# Side-chain choices in a minibinder for a Mycoplasmoides tRNA methyltransferase

How does a small protein grip a surface where oily and charged groups sit side by side? This site on the putative tRNA (cytidine(34)-2'-O)-methyltransferase from Mycoplasmoides is made largely of loops, mixing leucines and a tryptophan with charged side chains and exposed backbone. A binder has to cover the nonpolar parts without stranding polar groups away from water.

The target sequence: MYKSVINIVLFCPEIPNNTGNIVRSCTAFKANLHLIKPYGFFLNDKRMVRAGLNCWDKIQLFEHKSWEHFLQATTENKTIWLLTKSGDKTPDQICMTNKLPNELYFVFGQETKGLPKTIMDNFKQNQIRIPIWNSVRSINLANAVVCILYEYSKQNQYSNLDKQCA

The starting binder, 80 residues long: SFLSMEEFADLLNEGAEADAGSNVEFNDADVDMARKFLSLLGDADQPLKKIQQMFRLLRRAKKRGKEITAEMAYDFFKSQ

Predicted complex (target, then binder):
């Protein structure tokens, strides 16, 4: 099992294909994945299981009963960034070169609702936005996650990834 | 052939090196097994963690030419 500084957090994810694809993306980039309940889908959904196929046994995956459980169950030595539409920084404007034991957490909201205001209010200074053309309201959650995974990997010079095919 | 309960325990004690370089690919039958395992778990704490453990066992069993079922995996984890 891999060890990682980067943690992707899905708050109450709603769409099974997105969650399954994110399992695959986190595995590929050696990132930890945290899922915060409740989920908007049944766990035996074939689409979710298939989307993450061949990655389920490799992923560093953690489930949390609530946001509060997530905060308590993870290291105190952590930096949390929220992905929000109103974030005033872009991913390239923040430092992602943290080293253990300091861990990075990128929190993504629900596909339809984003993050609760109470969570956003607690992290006013730690919000980022992926820059996109204003004629498009948003990109798919799984694609947004890959953007963050790639920026992290790029800032860390792909140190734990293979730059050449074996 | 099917795994015994002793073989389940032995496979769980394998180190991370045993998983290195594995080229096992899972198929739709394995998806159906995983779904049945999730259904058997019901309200278990952290059911996706359990499915991860089941796929680890399945990969190791396939490497050895052995078979498992969702019921066998469920019975094993319940006995722990």
């Amino acid at each position: 099992m891999y060890k990682s500084v980067i943690n992707i957090v899905l708050f109450c994810p709603e769409i099974p294909n997105n969650t399954g694809n994110i399992v695959r993306s986190c595995t590929a980039f050696k990132a930890n994945l945290h899922l915060i309940k409740p989920y908007g889908f049944f766990l035996n959904d074939k689409r979710m299981v298939r989307a993450g196929l061949n990655c389920w046994d490799k992923i560093q995956l953690f489930e949390h009963k609530s946001w509060e459980h997530f905060l308590q169950a993870t290291t105190e030595n952590k930096t949390i960034w929220l992905l929000t539409k109103s974030g005033d920084k872009t991913p390239d404007q923040i430092c992602m070169t943290n080293k253990l034991p300091n861990e990075l957490y990128f929190v993504f909201g629900q596909e339809t609702k984003g993050l609760p205001k109470t969570i956003m209010d607690n992290f006013k200074q730690n919000q980022i936005r992926i820059p996109i053309w204003n004629s498009v309201r948003s990109i798919n959650l799984a694609n947004a996650v890959v953007c963050i995974l790639y920026e992290y990997s790029k800032q860390n010079q792909y140190s734990n990834l293979d730059k050449q095919c074996a | 052939s099917f795994l015994s309960m002793e073989e389940f325990a032995d496979l769980l004690n394998e180190g991370a090196e045993a998983d290195a370089g594995s080229n096992v690919e899972f198929n739709d039958a394995d998806v159906d097994m995983a779904r049945k395992f999730l259904s058997l778990l019901g309200d278990a704490d952290q059911p996706l963690k359990k499915i991860q453990q089941m796929f680890r066992l399945l990969r190791r069993a396939k490497k050895r030419g052995k078979e498992i079922t969702a019921e066998m995996a469920y019975d094993f984890f319940k006995s722990q």

All structures and outcomes here come from computational predictions of the interface, with nothing measured in the lab. Each candidate is built on the running best, which at first is the starting binder.

1. The first candidate changes Arg35 to Val in the binder's second helix, where arginine lies against target Asn44 and Lys46 and hydrogen-bonds to the Asn44 backbone. With valine in place, the binder is predicted to bind better, and it becomes the running best. Val35 loses the hydrogen bond, keeps both neighbours and adds target Val49, which binder Phe55 now reaches too. A compact nonpolar group probably suits this spot better than a long, charged one.

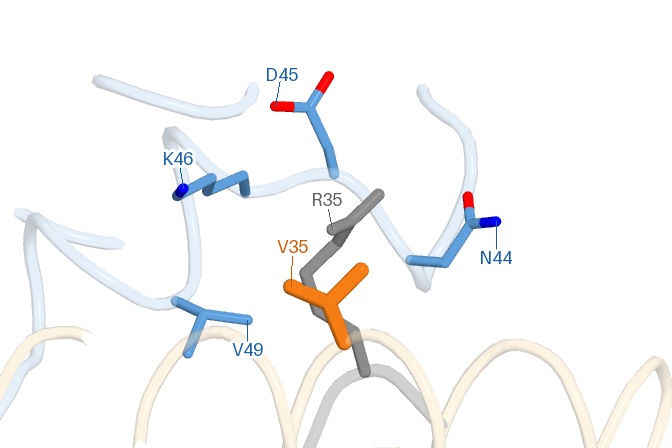
Arg35 to Val beside target Asn44, Asp45, Lys46 and Val49, with the old side chain gray, the new one orange and target residues blue. Dashes in these pictures mark polar contacts in a single prediction; the description keeps to bonds found in a majority of the models.

2. Lys49 to Val, in the binder's third helix, replaces a residue that hydrogen-bonds to the backbone of target Leu61 and, through its own backbone, to target Glu63. Should the binder carry this mutation, its predicted affinity rises, so Val49 stays. Only the Glu63 bond survives, while the backbone of binder Asp45 gains one to target Lys37. A less flexible side chain may help this stretch settle against the target.

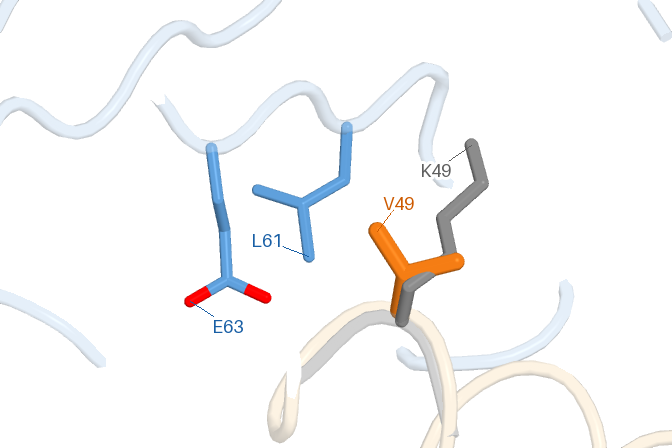
Lys49 to Val, with target Leu61 and Glu63.

3. Phe26 to Lys alters a binder loop residue that rests on target Leu53 and Asn54 and makes a backbone hydrogen bond to the latter. For this variant, we'd expect weaker binding than the running best's, and Phe26 remains. Lysine still touches Leu53 and forms a salt bridge with target Asp57, but loses Asn54. The charge pair apparently cannot replace the ring's fit and the backbone bond.

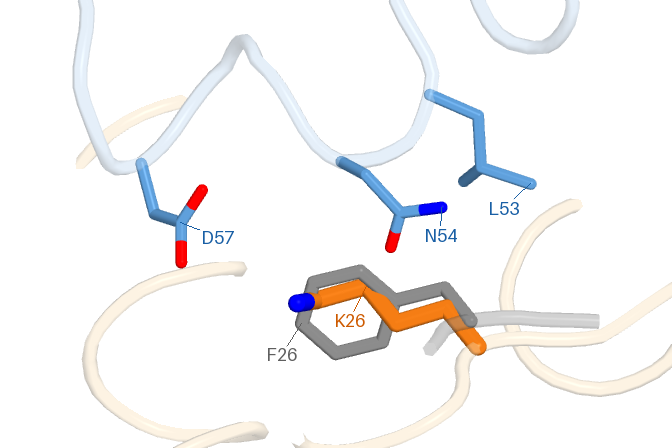
Phe26 to Lys, with target Leu53, Asn54 and Asp57.

4. Glu25 to Asp and Phe26 to Ile come together in that loop, where Glu25 grazes target Asn54 and Phe26 covers Leu53 and Asn54. With both in place, modelled binding is worse, and the pair is dropped. Asp25 has no lasting contact and Ile26 holds only Leu53, although binder Arg59 picks up a hydrogen bond to Asn54. Losing the ring is the likely cost, as with lysine, but Asp25 may contribute.

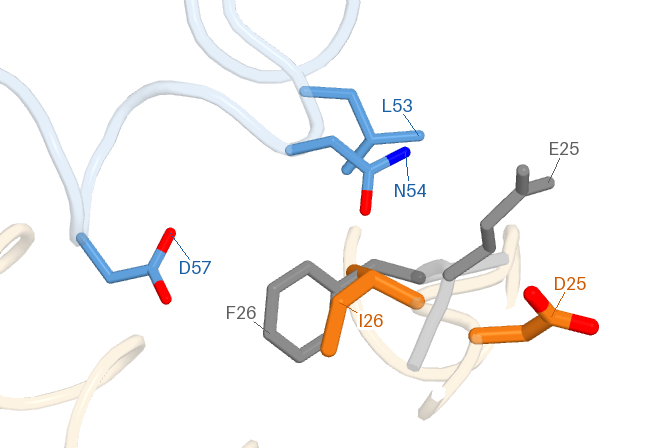
Phe26 to Ile and Glu25 to Asp, with target Leu53, Asn54 and Asp57.

5. Pro47 to Gly removes a ring that leans on target Leu43 from the start of the third helix. Predicted affinity holds steady, so the running best is unchanged. Glycine's backbone bonds to target Glu63, and binder Asp45 trades its hydrogen bond with target Lys37 for a salt bridge. These polar contacts may offset the lost packing.

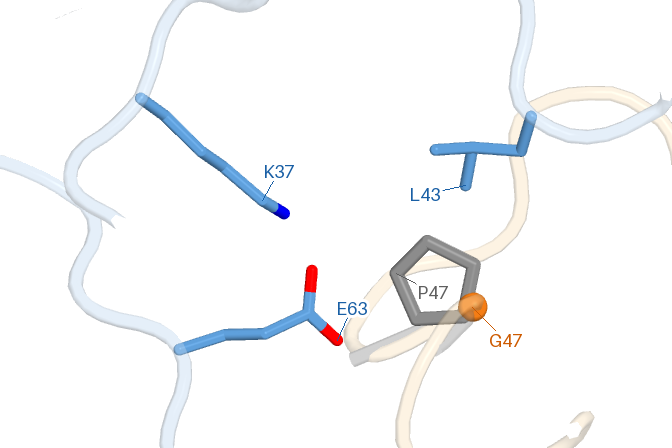
Pro47 to Gly, with target Lys37, Leu43 and Glu63.

6. Gln46 to Asn shortens a binder loop residue that touches target Glu63 and hydrogen-bonds to its backbone. We'd expect binding on par with the running best's, and Gln46 stays. Asparagine keeps the contact without the bond, and binder Asp45 loses its bond to target Lys37, suggesting that neither bond adds much.

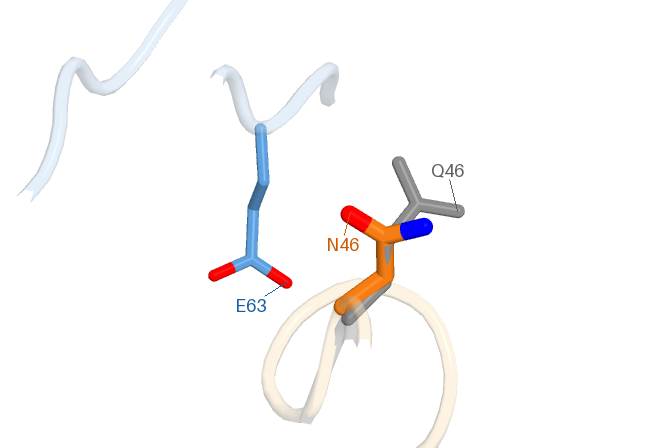
Gln46 to Asn, with target Glu63.

7. Gln52 to Ser falls in the third helix, where glutamine contacts target Trp56 and Asp57 and bonds to the backbones of Trp56 and Ile59. With serine in place, the binder is predicted to bind better, making this the running best. Serine keeps just the Trp56 bond, and binder Phe26 now reaches Asp57. A short hydroxyl side chain may satisfy the target backbone with less crowding and less loss of motion.

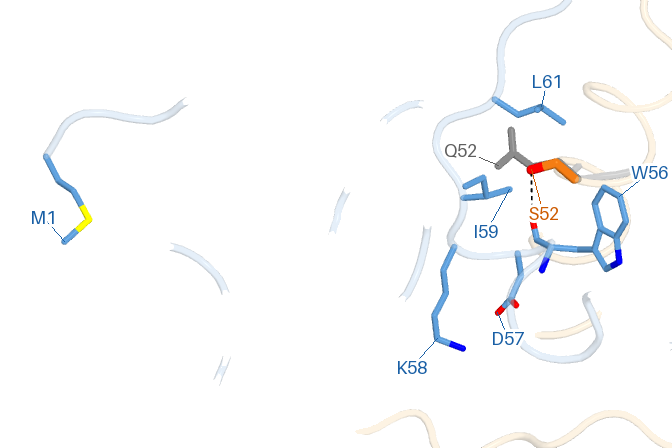
Gln52 to Ser, with target residues including Trp56, Asp57 and Ile59.

8. Ala34 to Val in the second helix is paired with Arg56 to Lys in the third. The alanine brushes target Val49, while the arginine lies against target Asp57 and bonds to its backbone. Should the binder carry both, its computed affinity stays level, and neither is kept. Val34 remains peripheral, and Lys56 touches Asp57 without the bond. Binder Leu38 and Leu48 both leave target Leu43, and Leu48 gains target Leu35, so small effects could be cancelling.

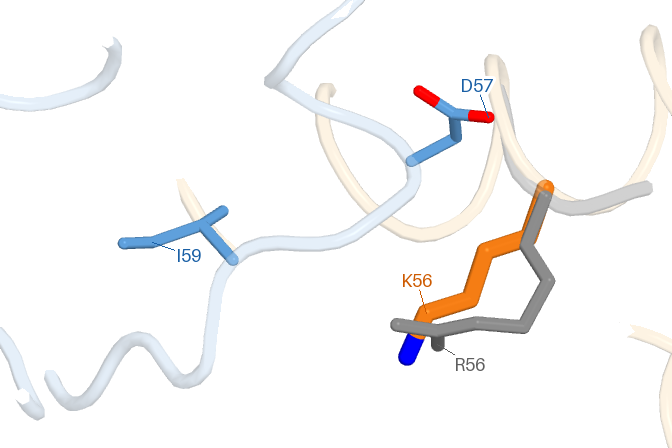
Arg56 to Lys, with target Asp57 and Ile59.

9. Val24 to Ile enlarges a binder loop residue that only skims target Asn54. Expected binding matches that of the running best, which keeps Val24. Isoleucine makes the same glancing contact, so its extra carbon probably finds nothing to cover.

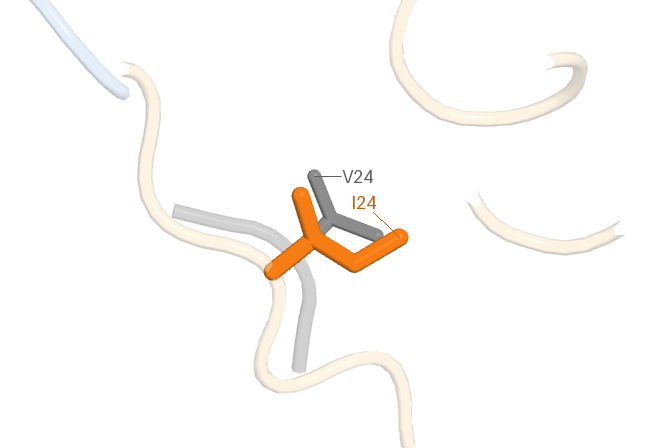
Val24 to Ile, with no target residue near enough to draw.

10. Leu38 to Phe and Leu48 to His change the second and third helices together. Leu38 touches target Leu43, while Leu48 nestles among target Tyr39, Leu43, Met48 and Glu63, with a backbone bond to the last. With these mutations, predicted binding is far worse, and both leucines stay. Phe38 shifts to target Asn44 and Val49. His48 hydrogen-bonds to Glu63 and the target's Leu61 backbone but leaves the nonpolar cluster. Uncovering that cluster is a plausible cost, though the two mutations' effects cannot be separated.

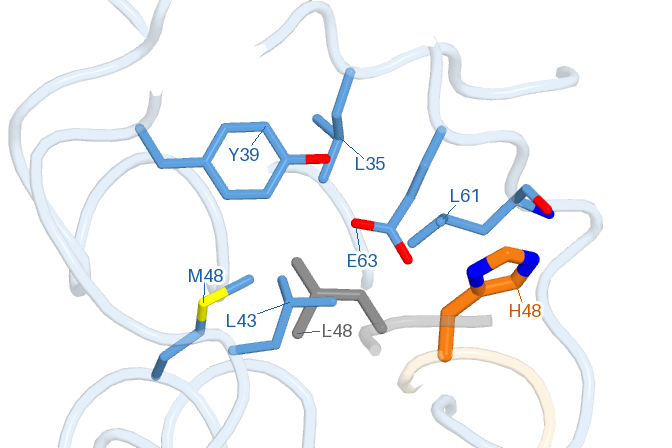
Leu48 to His, with target residues including Tyr39, Leu43, Met48, Leu61 and Glu63.

11. Phe8 to Met, in the first helix, accompanies Ile51 to Leu in the third. Phe8 has no stable target contact, and Ile51 sits against target Trp56. Should the binder carry both, its predicted affinity rises, and the pair is carried forward. Met8 stays off the interface, Leu51 still meets Trp56, and binder Val35 loses target Val49. These contacts do not explain the gain, and neither mutation can be credited alone.

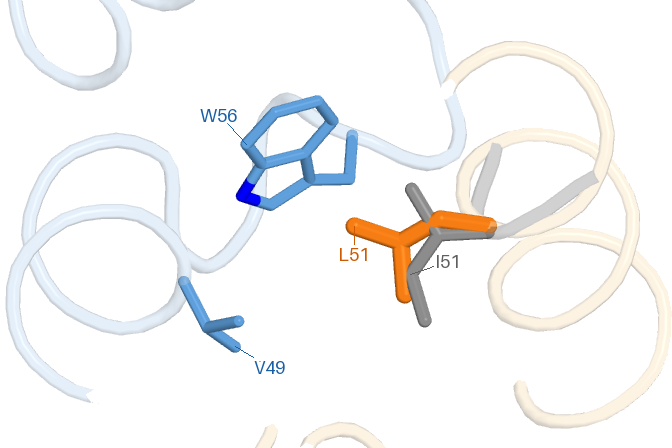
Ile51 to Leu, with target Val49 and Trp56.

12. Gln46 to Leu removes the binder loop amide that bonds to the backbone of target Glu63. For this variant, we'd expect binding level with the running best's, so it is set aside. Leucine still lies against Glu63, while binder Phe26 slips off target Asp57. As with asparagine, the hydrogen bond here looks dispensable.

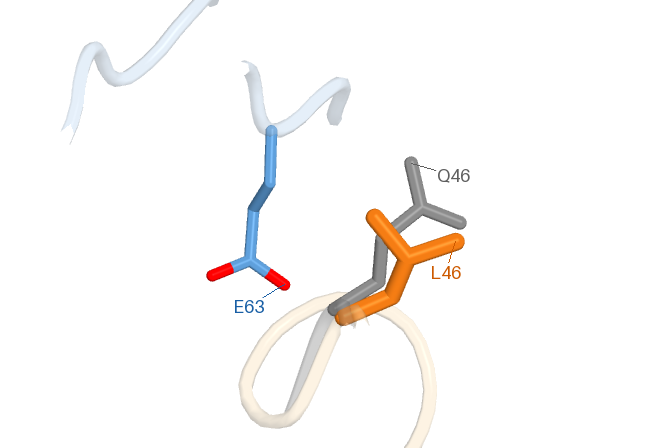
Gln46 to Leu, with target Glu63.

13. Ser39 to Asn changes a second-helix residue that hydrogen-bonds to target Asn44. With asparagine in place, the binder is predicted to bind about the same, and Ser39 remains. The new side chain keeps the bond and adds some packing against Asn44, so either small polar residue seems adequate.

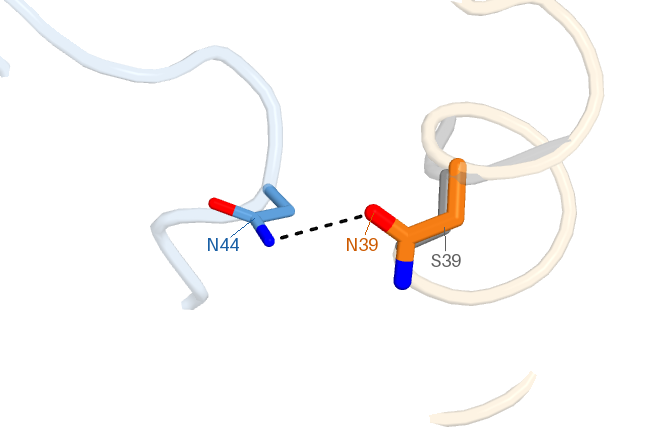
Ser39 to Asn, with target Asn44.

14. Ala34 to Gly and Leu48 to Gly strip away two binder side chains, one grazing target Val49 and the other contacting target Tyr39, Leu43, Met48 and Glu63. Computed affinity falls, and neither mutation is kept. Gly34 stays marginal, and Gly48 retains only its backbone bond to Glu63. New contacts from binder Val31 to target Arg50 and binder Val35 to target Val49 apparently do not compensate. Lost leucine packing is a likely cause, though glycines can also loosen helices.

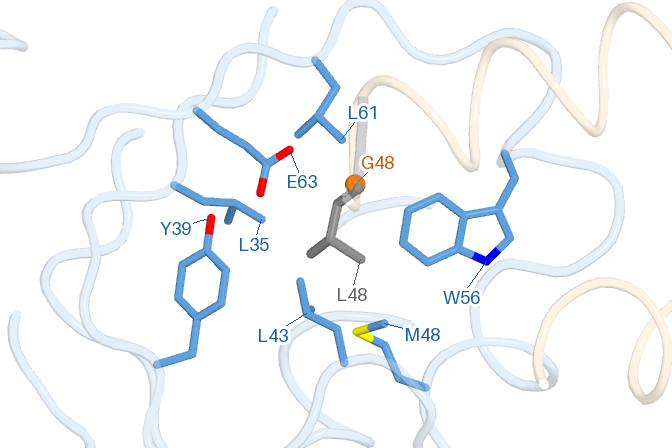
Leu48 to Gly, with target residues including Tyr39, Leu43, Met48 and Glu63.

15. Gly42 to Met, at a binder loop position just brushing target Leu43, is combined with Leu48 to Gln, at the position covering target Tyr39, Leu43 and Met48. We'd expect binding weaker than the running best's, and the pair is dropped. Met42 gains no real hold. Gln48 touches target Leu35, Met48 and Glu63 and keeps the backbone bond, but loses Tyr39 and Leu43. This again suggests that the cluster prefers a nonpolar partner, although a cost from Met42 cannot be excluded.

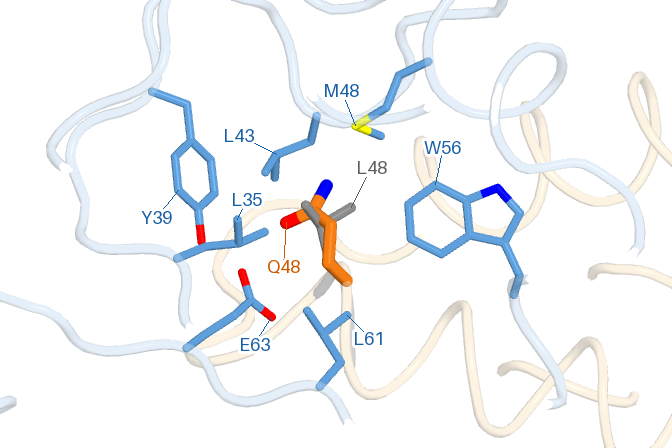
Leu48 to Gln, with target residues including Leu35, Tyr39, Leu43, Met48 and Glu63.

The best design overall is candidate 11, which carries Phe8 to Met, Arg35 to Val, Lys49 to Val, Ile51 to Leu and Gln52 to Ser. It is predicted to bind far better than the starting binder, and its interface is modelled with confidence.

Its sequence: SFLSMEEMADLLNEGAEADAGSNVEFNDADVDMAVKFLSLLGDADQPLVKLSQMFRLLRRAKKRGKEITAEMAYDFFKSQ

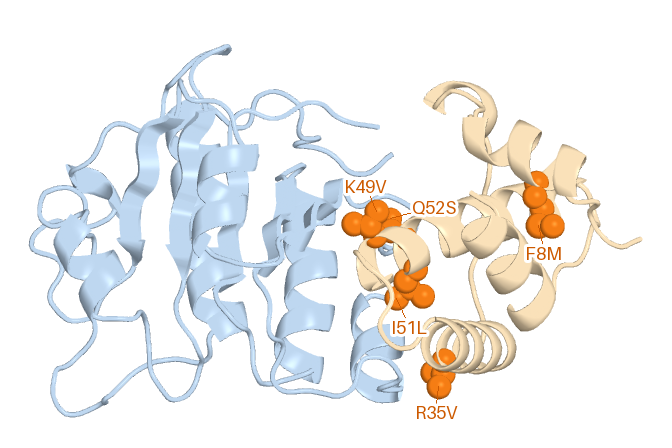
The whole final complex, with the target pale blue, the binder pale orange and side chains that differ from the start shown as orange spheres.

The predictions favor a binder that covers this target's nonpolar patches. Binder position 26 does best with an aromatic ring over target Leu53 and Asn54, and position 48 appears to need a leucine-like side chain against target Tyr39, Leu43 and Met48. Valine is preferred to the original long, positive residues at binder position 35, beside target Asn44 and Lys46, and at 49, which in the final model lies against target Leu61, Phe62 and Glu63. Binder Leu51 and Phe55 cover target Trp56, and a small serine at 52 is favored for bonding to that residue's backbone.

Around this core, binder Asp28, Asp32 and Arg59 form salt bridges with target Arg50, Lys46 and Asp57, respectively, though no candidate tests their worth. Binder positions 24, 39, 46 and 47 tolerate the substitutions tried. The predictions argue against removing the ring at 26 and, on the evidence of paired mutations only, against polar residues or glycine at 48. At neither position does a new salt bridge or hydrogen bond appear to repay the lost packing.